Nanobody variants against an antibiotic biosynthesis monooxygenase

The target was an antibiotic biosynthesis monooxygenase from Actinomycetota.

Target sequence: MVIIAGTIQMDPDKVADAMPAIVALMTATWAEDGCIDYVLSADPVRAGGIRIFEKWESDEALAAHMKAPHMAEFQQKAGDFGITAMSVERFDGATASKLI

Starting nanobody (VHH), numbered sequentially along the chain: AVQLQASGGGFVQPGGSLRLSCAASGFTFHLYGMGWFRQAPGKEREFVSAITNDGSSTYYADSVKGRFTISRDNSKNTVYLQMNSLRAEDTATYYCARASLFPLGFFPDPELYNVWGQGTQVTVSS

A model of the two together, with the target as the first chain:
């Protein structure tokens, strides 16, 4: 299982305009084979911050996601978001244990 | 205009060293991961090395691990490839490439890179 976690910082004034594209990306990604979880959320404290959290069954599923048409569409639209920083990590070999 | 200018190639004997440079312009360099690929005549373009946007992680093809070192200087908008212990099979045109906005250090697939330099020739001959 692969976990992707991180942040995007964008122009706070553009978050509302970016949200339809973010929702479209998440919705299309949820239909992909091997997508366990996929979240891009506005940070409630950090203006312009977007929190990233993804769970993928395999490296192959994640690699297929990176080539998906909805990813290409999102990356093209992301040019208008005023992104100033990105920090994203991957965690390999994760195992989940339920706490709740 | 978004551009990548690779340089530093040349002729070298086996066991020699070269340092490639790739100067970037026309985009916010520190947001993007960068990669090096190579292509010999009659072969597919193959992954050589990649580096994250902030330089915190580096990735190498098995064939070059321990011999090549990727680095970047975000103040100069430049990525480098230090090539040591060169072999005849390293002969190729070397291309620098900019990854798409999301991190790609795990994915050696050239389709995940959206800007390409013109390449610089490296020739290793005995």
């Amino acid at each position: 299982m692969v976990i992707i976690a991180g942040t995007i910082q964008m122009d706070p004034d553009k978050v509302a305009d970016a949200m339809p594209a973010i929702v479209a990306l998440m919705t299309a990604t949820w239909a992909e084979d091997g997508c366990i979880d996929y979240v891009l959320s506005a940070d409630p404290v950090r203006a312009g911050g977007i929190r990233i959290f993804e769970k993928w069954e395999s490296d192959e599923a994640l690699a297929a996601h990176m080539k998906a048409p909805h990813m290409a569409e999102f990356q093209q639209k992301a040019g208008d978001f005023g992104i100033t920083a990105m920090s994203v990590e991957r965690f390999d070999g994760a195992t989940a244990s339920k706490l709740i | 205009a978004v551009q990548l200018q690779a340089s530093g190639g040349g002729f070298v004997q086996p066991g020699g060293s070269l340092r490639l440079s790739c100067a970037a312009s026309g985009f916010t360099f520190h947001l993007y991961g960068m990669g090096w690929f190579r292509q010999a005549p009659g072969k597919e373009r193959e992954f050589v090395s990649a580096i994250t946007n902030d330089g915190s992680s580096t990735y190498y093809a098995d064939s070059v691990k321990g011999r090549f070192t990727i680095s970047r200087d975000n103040s100069k908008n430049t990525v480098y490839l230090q090539m040591n212990s060169l072999r005849a099979e390293d002969t190729a045109t070397y291309y620098c490439a900019r990854a798409s906005l999301f991190p790609l250090g795990f994915f050696p697939d050239p389709e995940l890179y959206n800007v390409w330099g013109q390449g610089t020739q490296v020739t290793v001959s005995s």

All structures were modeled, and all binding outcomes were predictions from them rather than measurements.

Round 1. The changes H30S/N53I/S100E/P103W were made to the starting binder, the first baseline. Its His30 and Asn53 had hydrogen-bonded to the target backbone at Thr84 and Met86, respectively, while Ser100 bonded to target Gln75 and Pro103 lay against target Val88. After these changes, the binder was predicted to bind far more loosely. No reliable complex was obtained, leaving the responsible change unidentified.

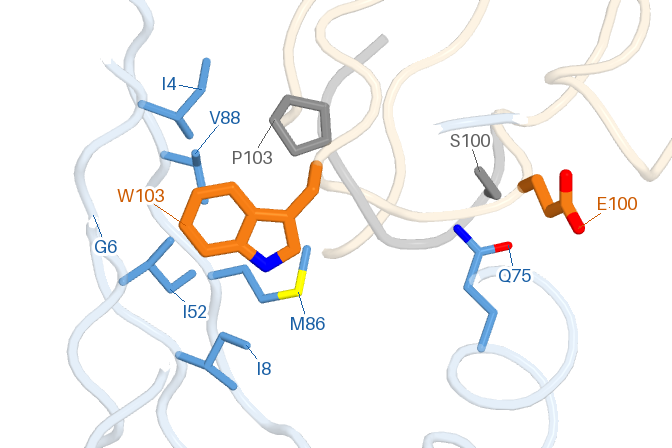
P103W/S100E overlaid on the earlier pose near target Gln75 and Val88, with old side chains gray, new ones orange and target residues blue. Throughout, dashed lines are the polar contacts of just the one model drawn; the text counts only contacts that most of the models share.

Round 2. P103T/F107Y replaced the proline on target Val88 and a phenylalanine on target Leu62 and Met66. Predicted binding improved, and the variant became the baseline. Binder Thr103 only grazed target Met66 and Tyr107 made no lasting contact, but binder Phe106 gained packing against that methionine. The CDR3 loop may have settled more favorably, although neither change was tested alone.

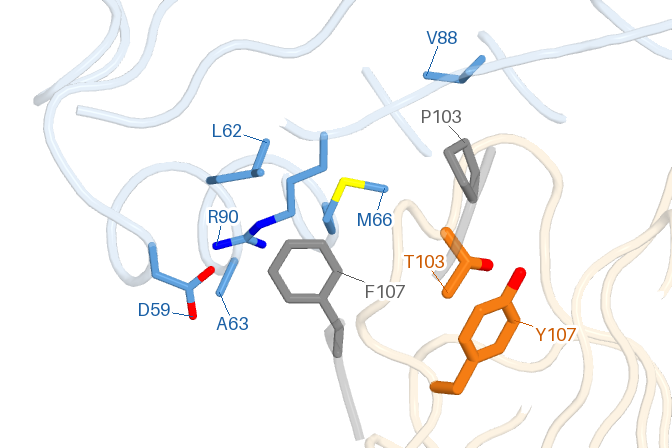
P103T/F107Y with target Leu62, Met66 and Val88.

Round 3. L104T shortened a side chain that had contacted target Ile4, Met66 and Val88. Modeling placed the variant above the baseline, and it was carried forward. Thr104 only brushed target Leu62, Met66 and Val88, yet binder Leu31 now reached target Met86, and binder Phe102 reached target Ala78 and Ile83. The smaller residue may have let other hydrophobic groups seat more closely.

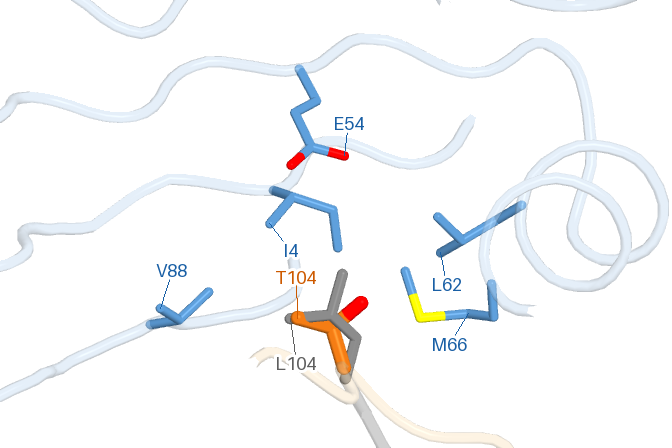
L104T with target Ile4, Leu62, Met66 and Val88.

Round 4. S100T/T104F altered two light contacts, those of Ser100 with target Gln75 and of Thr104 with target Leu62, Met66 and Val88. Set against the baseline, the variant was inferior in predicted binding. Thr100 remained marginal, while Phe104 packed against target Ile4, Met66 and Val88 and formed a backbone hydrogen bond with target Arg90. However, binder Leu31 and Phe102 lost their gains from round 3, suggesting that local bulk cost fit elsewhere.

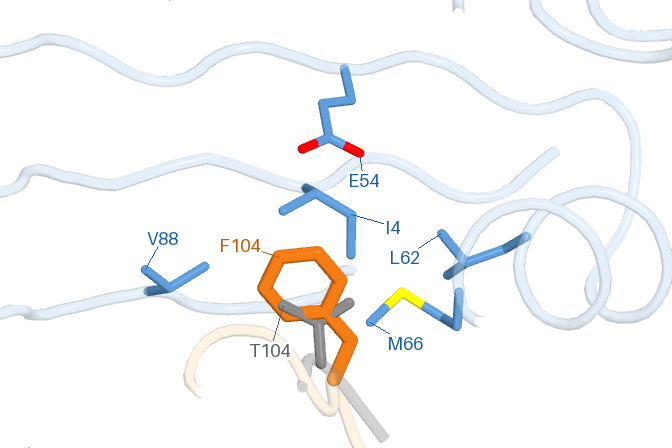
T104F with target Ile4, Met66 and Val88.

Round 5. D109G/L112P replaced an aspartate salt-bridged to target Lys67 and a leucine resting on target Met66. The pair was predicted to weaken binding greatly, and the binder could not be placed reliably. Loss of the charge pair, loss of leucine packing or proline's constraint on the backbone could each have contributed.

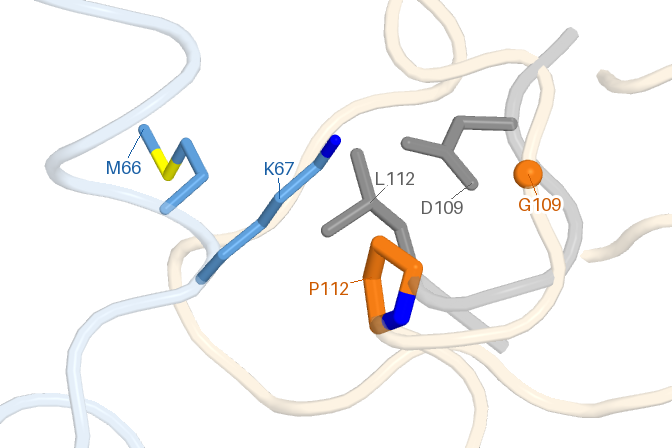
D109G/L112P with target Met66 and Lys67.

Round 6. H30G/T104L removed the histidine bonded to the backbone of target Thr84 and restored leucine where threonine had skimmed target Leu62, Met66 and Val88. The resulting binder was predicted to bind more loosely. Gly30 had no stable contact, and although Leu104 engaged target Met66 and Val88, binder Leu31 and Phe102 again lost their added packing. Both the missing bond and the extra bulk were plausible causes.

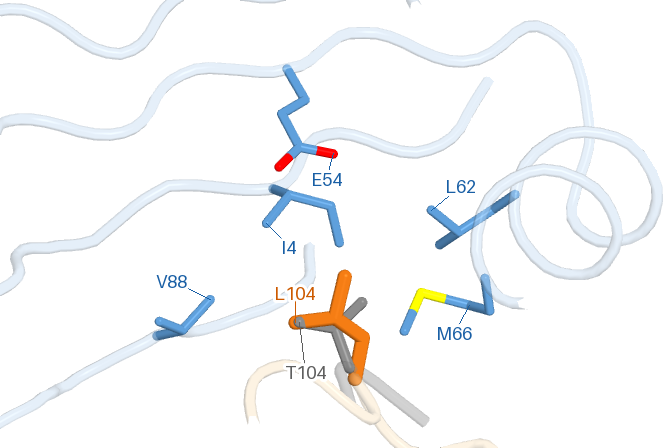
T104L with target Leu62, Met66 and Val88.

Round 7. S100E/L101Q changed a serine lightly touching target Gln75 and a leucine that had a backbone hydrogen bond with that glutamine and lay against target Met86. Computed binding deteriorated sharply. Glu100 bonded to target Gln75 and Gln101 still met target Met86, but the backbone bond was gone. Binder Thr104 gained target Ile4, while Leu31 lost target Met86. A polar amide probably suited the methionine less well than leucine had.

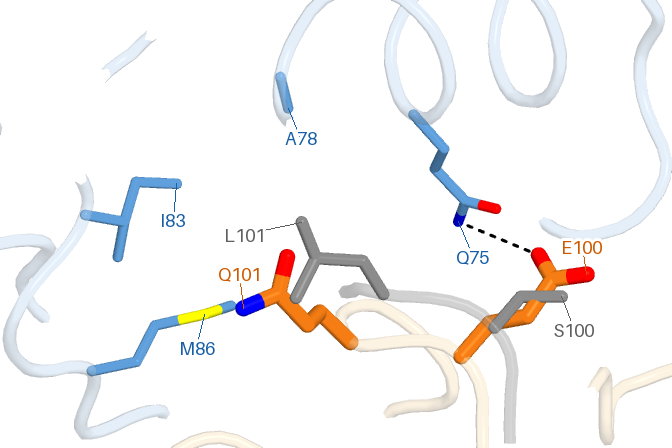
S100E/L101Q with target Gln75 and Met86.

Round 8. L31F/F106L exchanged two hydrophobic residues. Binder Leu31 had covered target Ile83 through Met86, and Phe106 had lain on a target helix at Asp59, Leu62, Ala63 and Met66. The prediction put the variant far below the baseline, without a dependable binding geometry. Since both positions stayed nonpolar, size or shape apparently mattered at one or both.

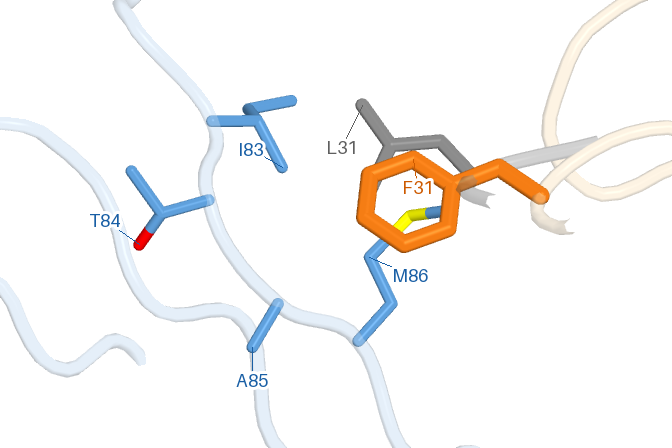
L31F with target Ile83, Thr84, Ala85 and Met86.

Round 9. T28K/G33A changed two CDR1 residues that had no persistent target contact. Compared with the baseline, the variant showed superior predicted binding and was adopted. Lys28 hydrogen-bonded to the backbone of target Ile83, plausibly owing to its longer reach, while Ala33 stayed off the target. Binder Leu112 also gained packing with target Lys67, and Leu31 lost it with target Thr84.

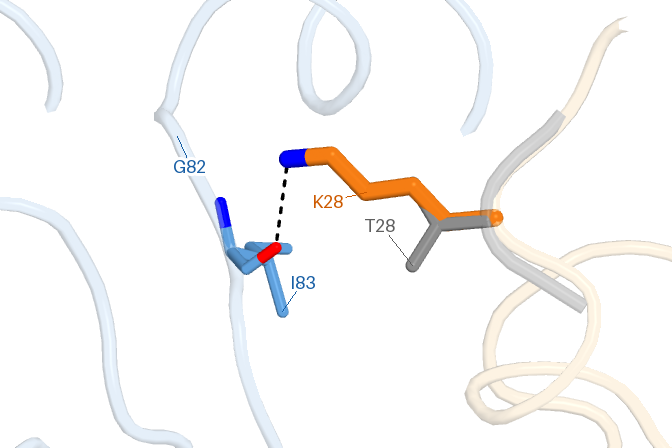
T28K with target Gly82 and Ile83.

Round 10. A33G alone reverted the alanine, which had not engaged the target. The reversal was predicted to weaken binding, so Ala33 stayed. Gly33 made no stable contact either, and the interface did not explain the result. Alanine may have steadied the binder by restricting backbone flexibility.

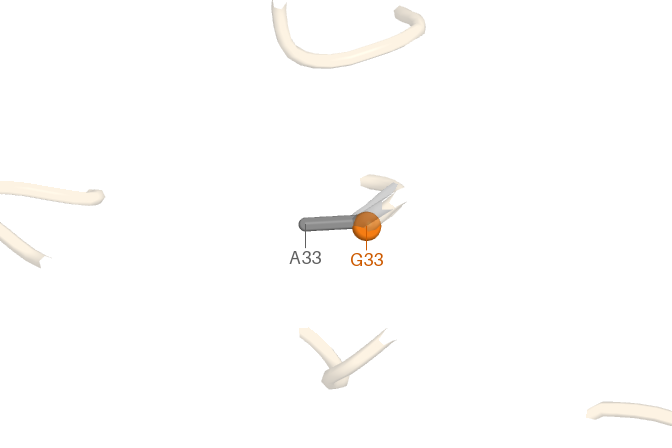
A33G, with no target residue close enough to be drawn.

Round 11. S100G/T103D replaced residues in glancing contact with target Gln75 and Met66, respectively. With these changes, binding was expected to be much looser. Both contacts remained faint, while binder Thr104 shifted from target Val88 to Ile4 and Met66. Glycine may have loosened the loop, or aspartate may have carried charge too near a nonpolar surface.

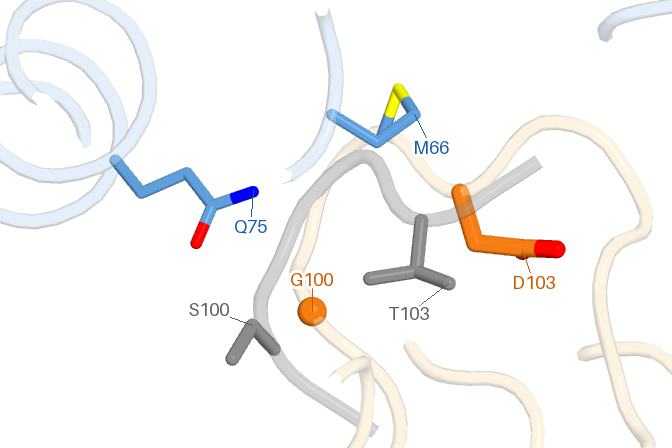
S100G/T103D with target Met66 and Gln75.

Round 12. S56D/T104L changed a serine outside the interface and the threonine that by now rested on target Val88. Modeled binding declined from the baseline. Asp56 found no partner, Leu104 contacted target Ile4, Met66 and Val88, and binder Leu31 regained target Thr84. The added contacts did not explain the decline, which agreed with the preference for threonine in round 3, although Asp56 could have contributed.

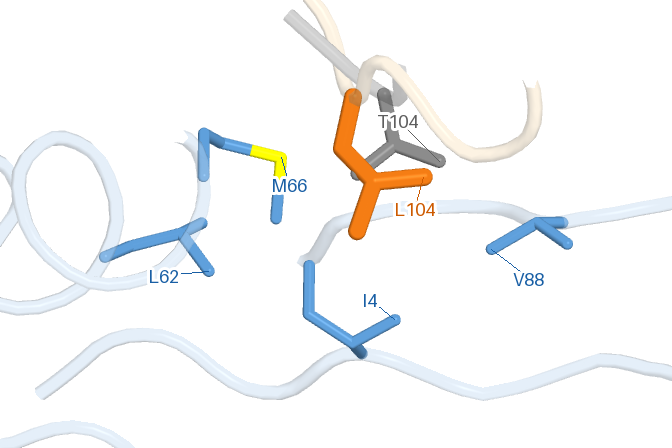
T104L with target Ile4, Leu62, Met66 and Val88.

Round 13. A33G/S100P/P110E/N114D changed four binder residues, of which only Ser100 had even lightly touched the target, at Gln75. Modeling ranked the variant far below the baseline. Pro100 packed against target Gln75 and Leu101 gained target Ala78, but binder Phe102, Thr104 and Phe106 lost packing with target Gln75, Val88 and Met66, respectively. The other new residues remained unengaged. Proline may have distorted CDR3, compounding the loss of Ala33.

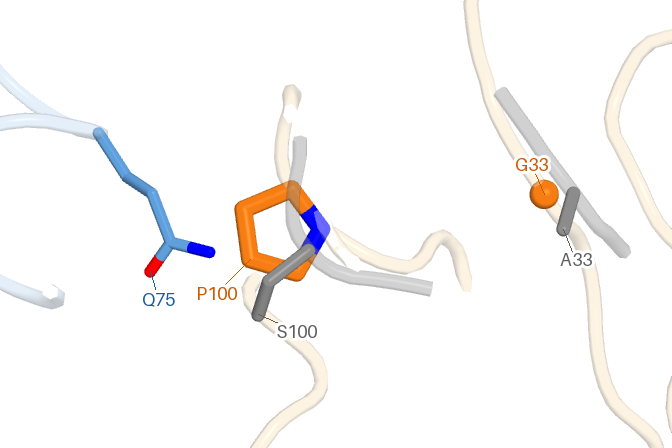
A33G/S100P with target Gln75.

Round 14. T52V/S57T/L101I/N114D altered three noncontacting positions and the leucine that had packed against target Met86 and made a backbone hydrogen bond with target Gln75. Against the baseline, predicted binding was superior, and all four changes were kept. Ile101 preserved both interactions and added packing against target Gln75, while the other three stayed off the target. Isoleucine's branching may have fitted better, but its effect was not isolated.

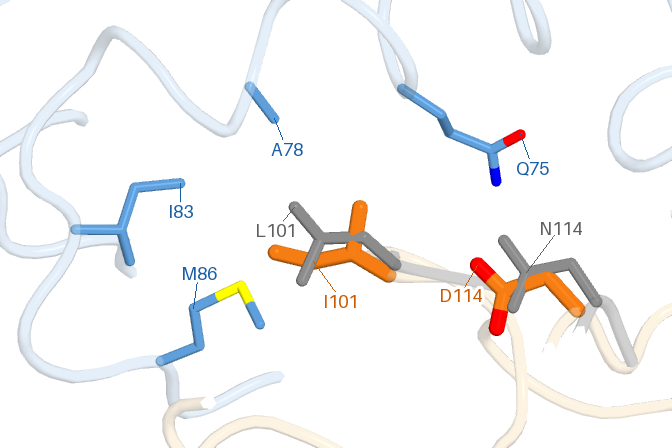
L101I/N114D with target Gln75, Ala78, Ile83 and Met86.

Round 15. L31T replaced the leucine lying across target Ile83, Thr84 and Ala85. This single change was predicted to weaken binding severely, and no trustworthy pose emerged. The shorter, more polar threonine probably could not reproduce leucine's packing at the start of this target strand.

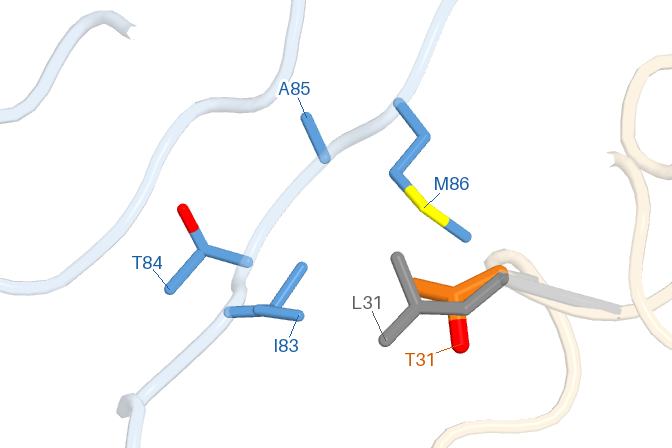
L31T overlaid on the earlier pose beside target Ile83, Thr84 and Ala85.

Round 16. L31M/F106S changed the same leucine together with the phenylalanine on target Asp59, Leu62, Ala63 and Met66. Afterward, the binder was expected to hold the target far more loosely. Its placement was uncertain, but serine presumably could not cover the helix as an aromatic ring had, and flexible methionine may have been a poor substitute for leucine.

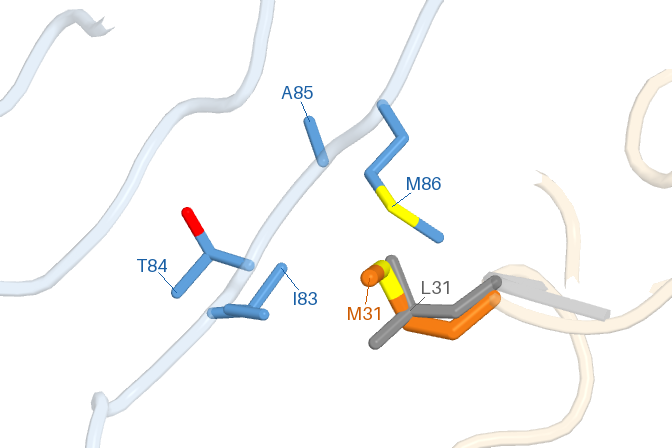
L31M overlaid on the earlier pose beside target Ile83, Thr84 and Ala85.

Round 17. N53W/F106R replaced the asparagine bonded to the backbone of target Met86 and, again, the phenylalanine on the target helix. Predicted binding deteriorated greatly, and the complex was too uncertain to assign contacts. Tryptophan may have crowded the target strand, or charged arginine may have been mismatched with the largely nonpolar helix face.

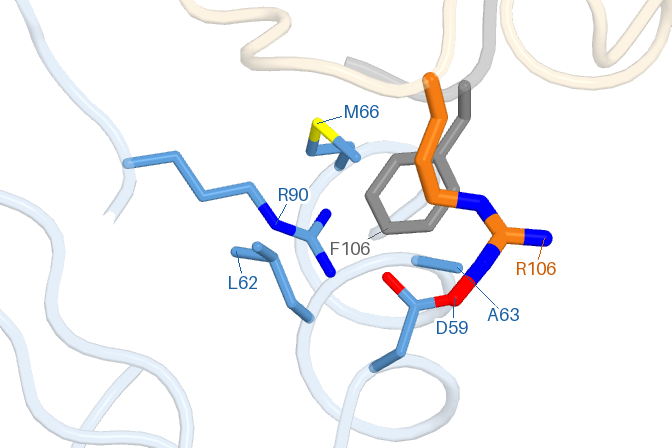
F106R with target Asp59, Leu62, Ala63 and Met66.

Round 18. I101Y/F106Y put tyrosines in place of the isoleucine on target Gln75 and Met86 and the phenylalanine on the target helix. The computation placed the variant far below the baseline. Tyr101 kept the earlier contacts and added target Ala78 and Ile83, but Tyr106 had no stable contact and binder Phe102 lost target Gln75. The helix face may not have accommodated a hydroxyl, or Tyr101 may have crowded its neighbor.

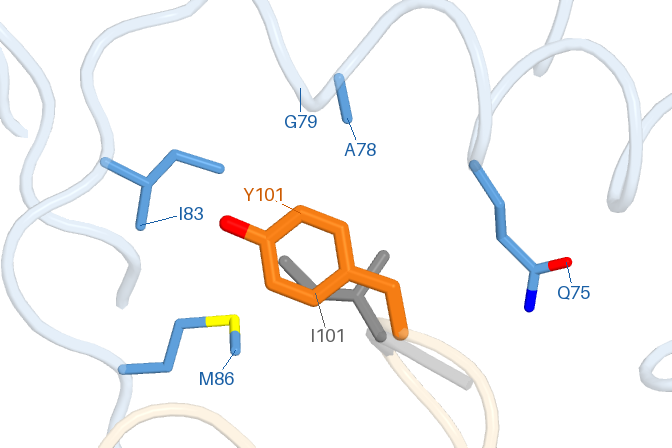
I101Y with target Gln75, Ala78, Ile83 and Met86.

Round 19. K28T/I101L/T103P/T104L restored four starting residues. Binder Lys28 had bonded to target Ile83, Ile101 had contacted target Gln75 and Met86, Thr103 had grazed target Met66 and Gln75, and Thr104 had rested on target Val88. Relative to the baseline, predicted binding was far inferior. Thr28 lost the bond, Leu101 lost packing with target Gln75, and Pro103 only brushed target Met66. Leu104 met that methionine and made a backbone hydrogen bond with target Arg90. Binder Phe102 also lost packing with target Ala78 and Ile83, as did Glu111 with target Lys67, suggesting a poorer fit across the interface.

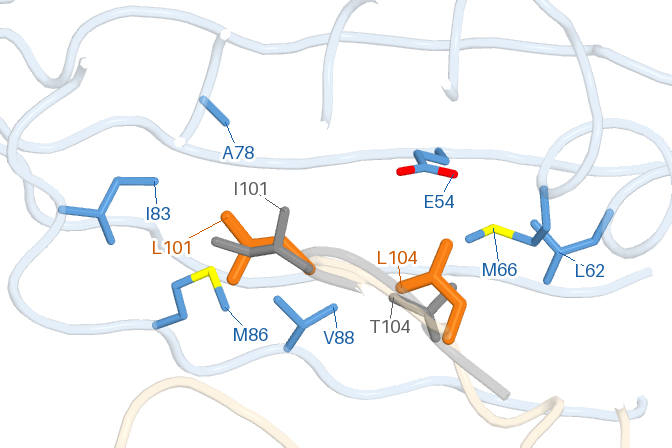
I101L/T104L with target Met66, Met86 and Val88.

The best design came from round 14 and was predicted to bind far better than the start, with a confidently modeled interface. It carried T28K/G33A/T52V/S57T/L101I/P103T/L104T/F107Y/N114D.

Final sequence: AVQLQASGGGFVQPGGSLRLSCAASGFKFHLYAMGWFRQAPGKEREFVSAIVNDGSTTYYADSVKGRFTISRDNSKNTVYLQMNSLRAEDTATYYCARASIFTTGFYPDPELYDVWGQGTQVTVSS

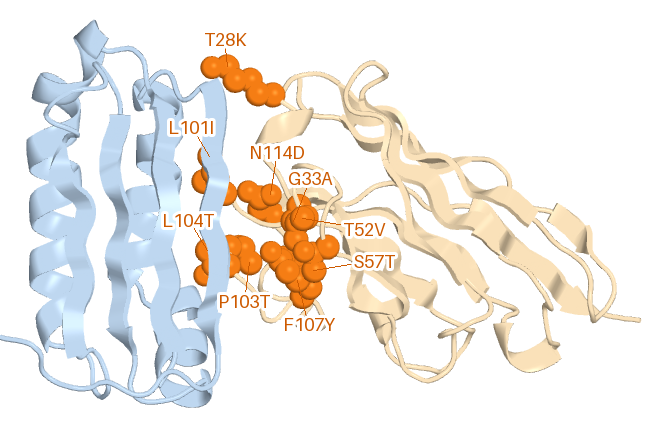
The final complex, with the target pale blue, the binder pale orange and side chains that differ from the start as orange spheres.

The predictions favored a closely fitted hydrophobic interface. Binder Leu31 covered target Ile83 to Ala85, and aliphatic Ile101 lay on target Gln75 and Met86. Phe102, which was never varied, contacted target Ile8, Phe74, Gln75, Ala78, Ile83 and Met86, while Phe106 and Leu112 covered the target helix around Met66. Polar contacts accompanied this packing: binder Lys28, His30 and Asn53 hydrogen-bonded to the target backbone, and acidic Asp109 and Glu111 paired with target Lys67.

Single changes supported three preferences in the binder: leucine over threonine at 31, alanine over glycine at 33, and threonine over leucine at 104. Combined changes argued less directly against replacing Phe106, placing glutamine or tyrosine at 101, introducing glycine or proline into CDR3, or removing the polar contacts. Extra local contact was no guarantee of better predicted binding, and the models favored a compact residue at 104 with the packing of Leu31, Phe102 and Phe106 left intact.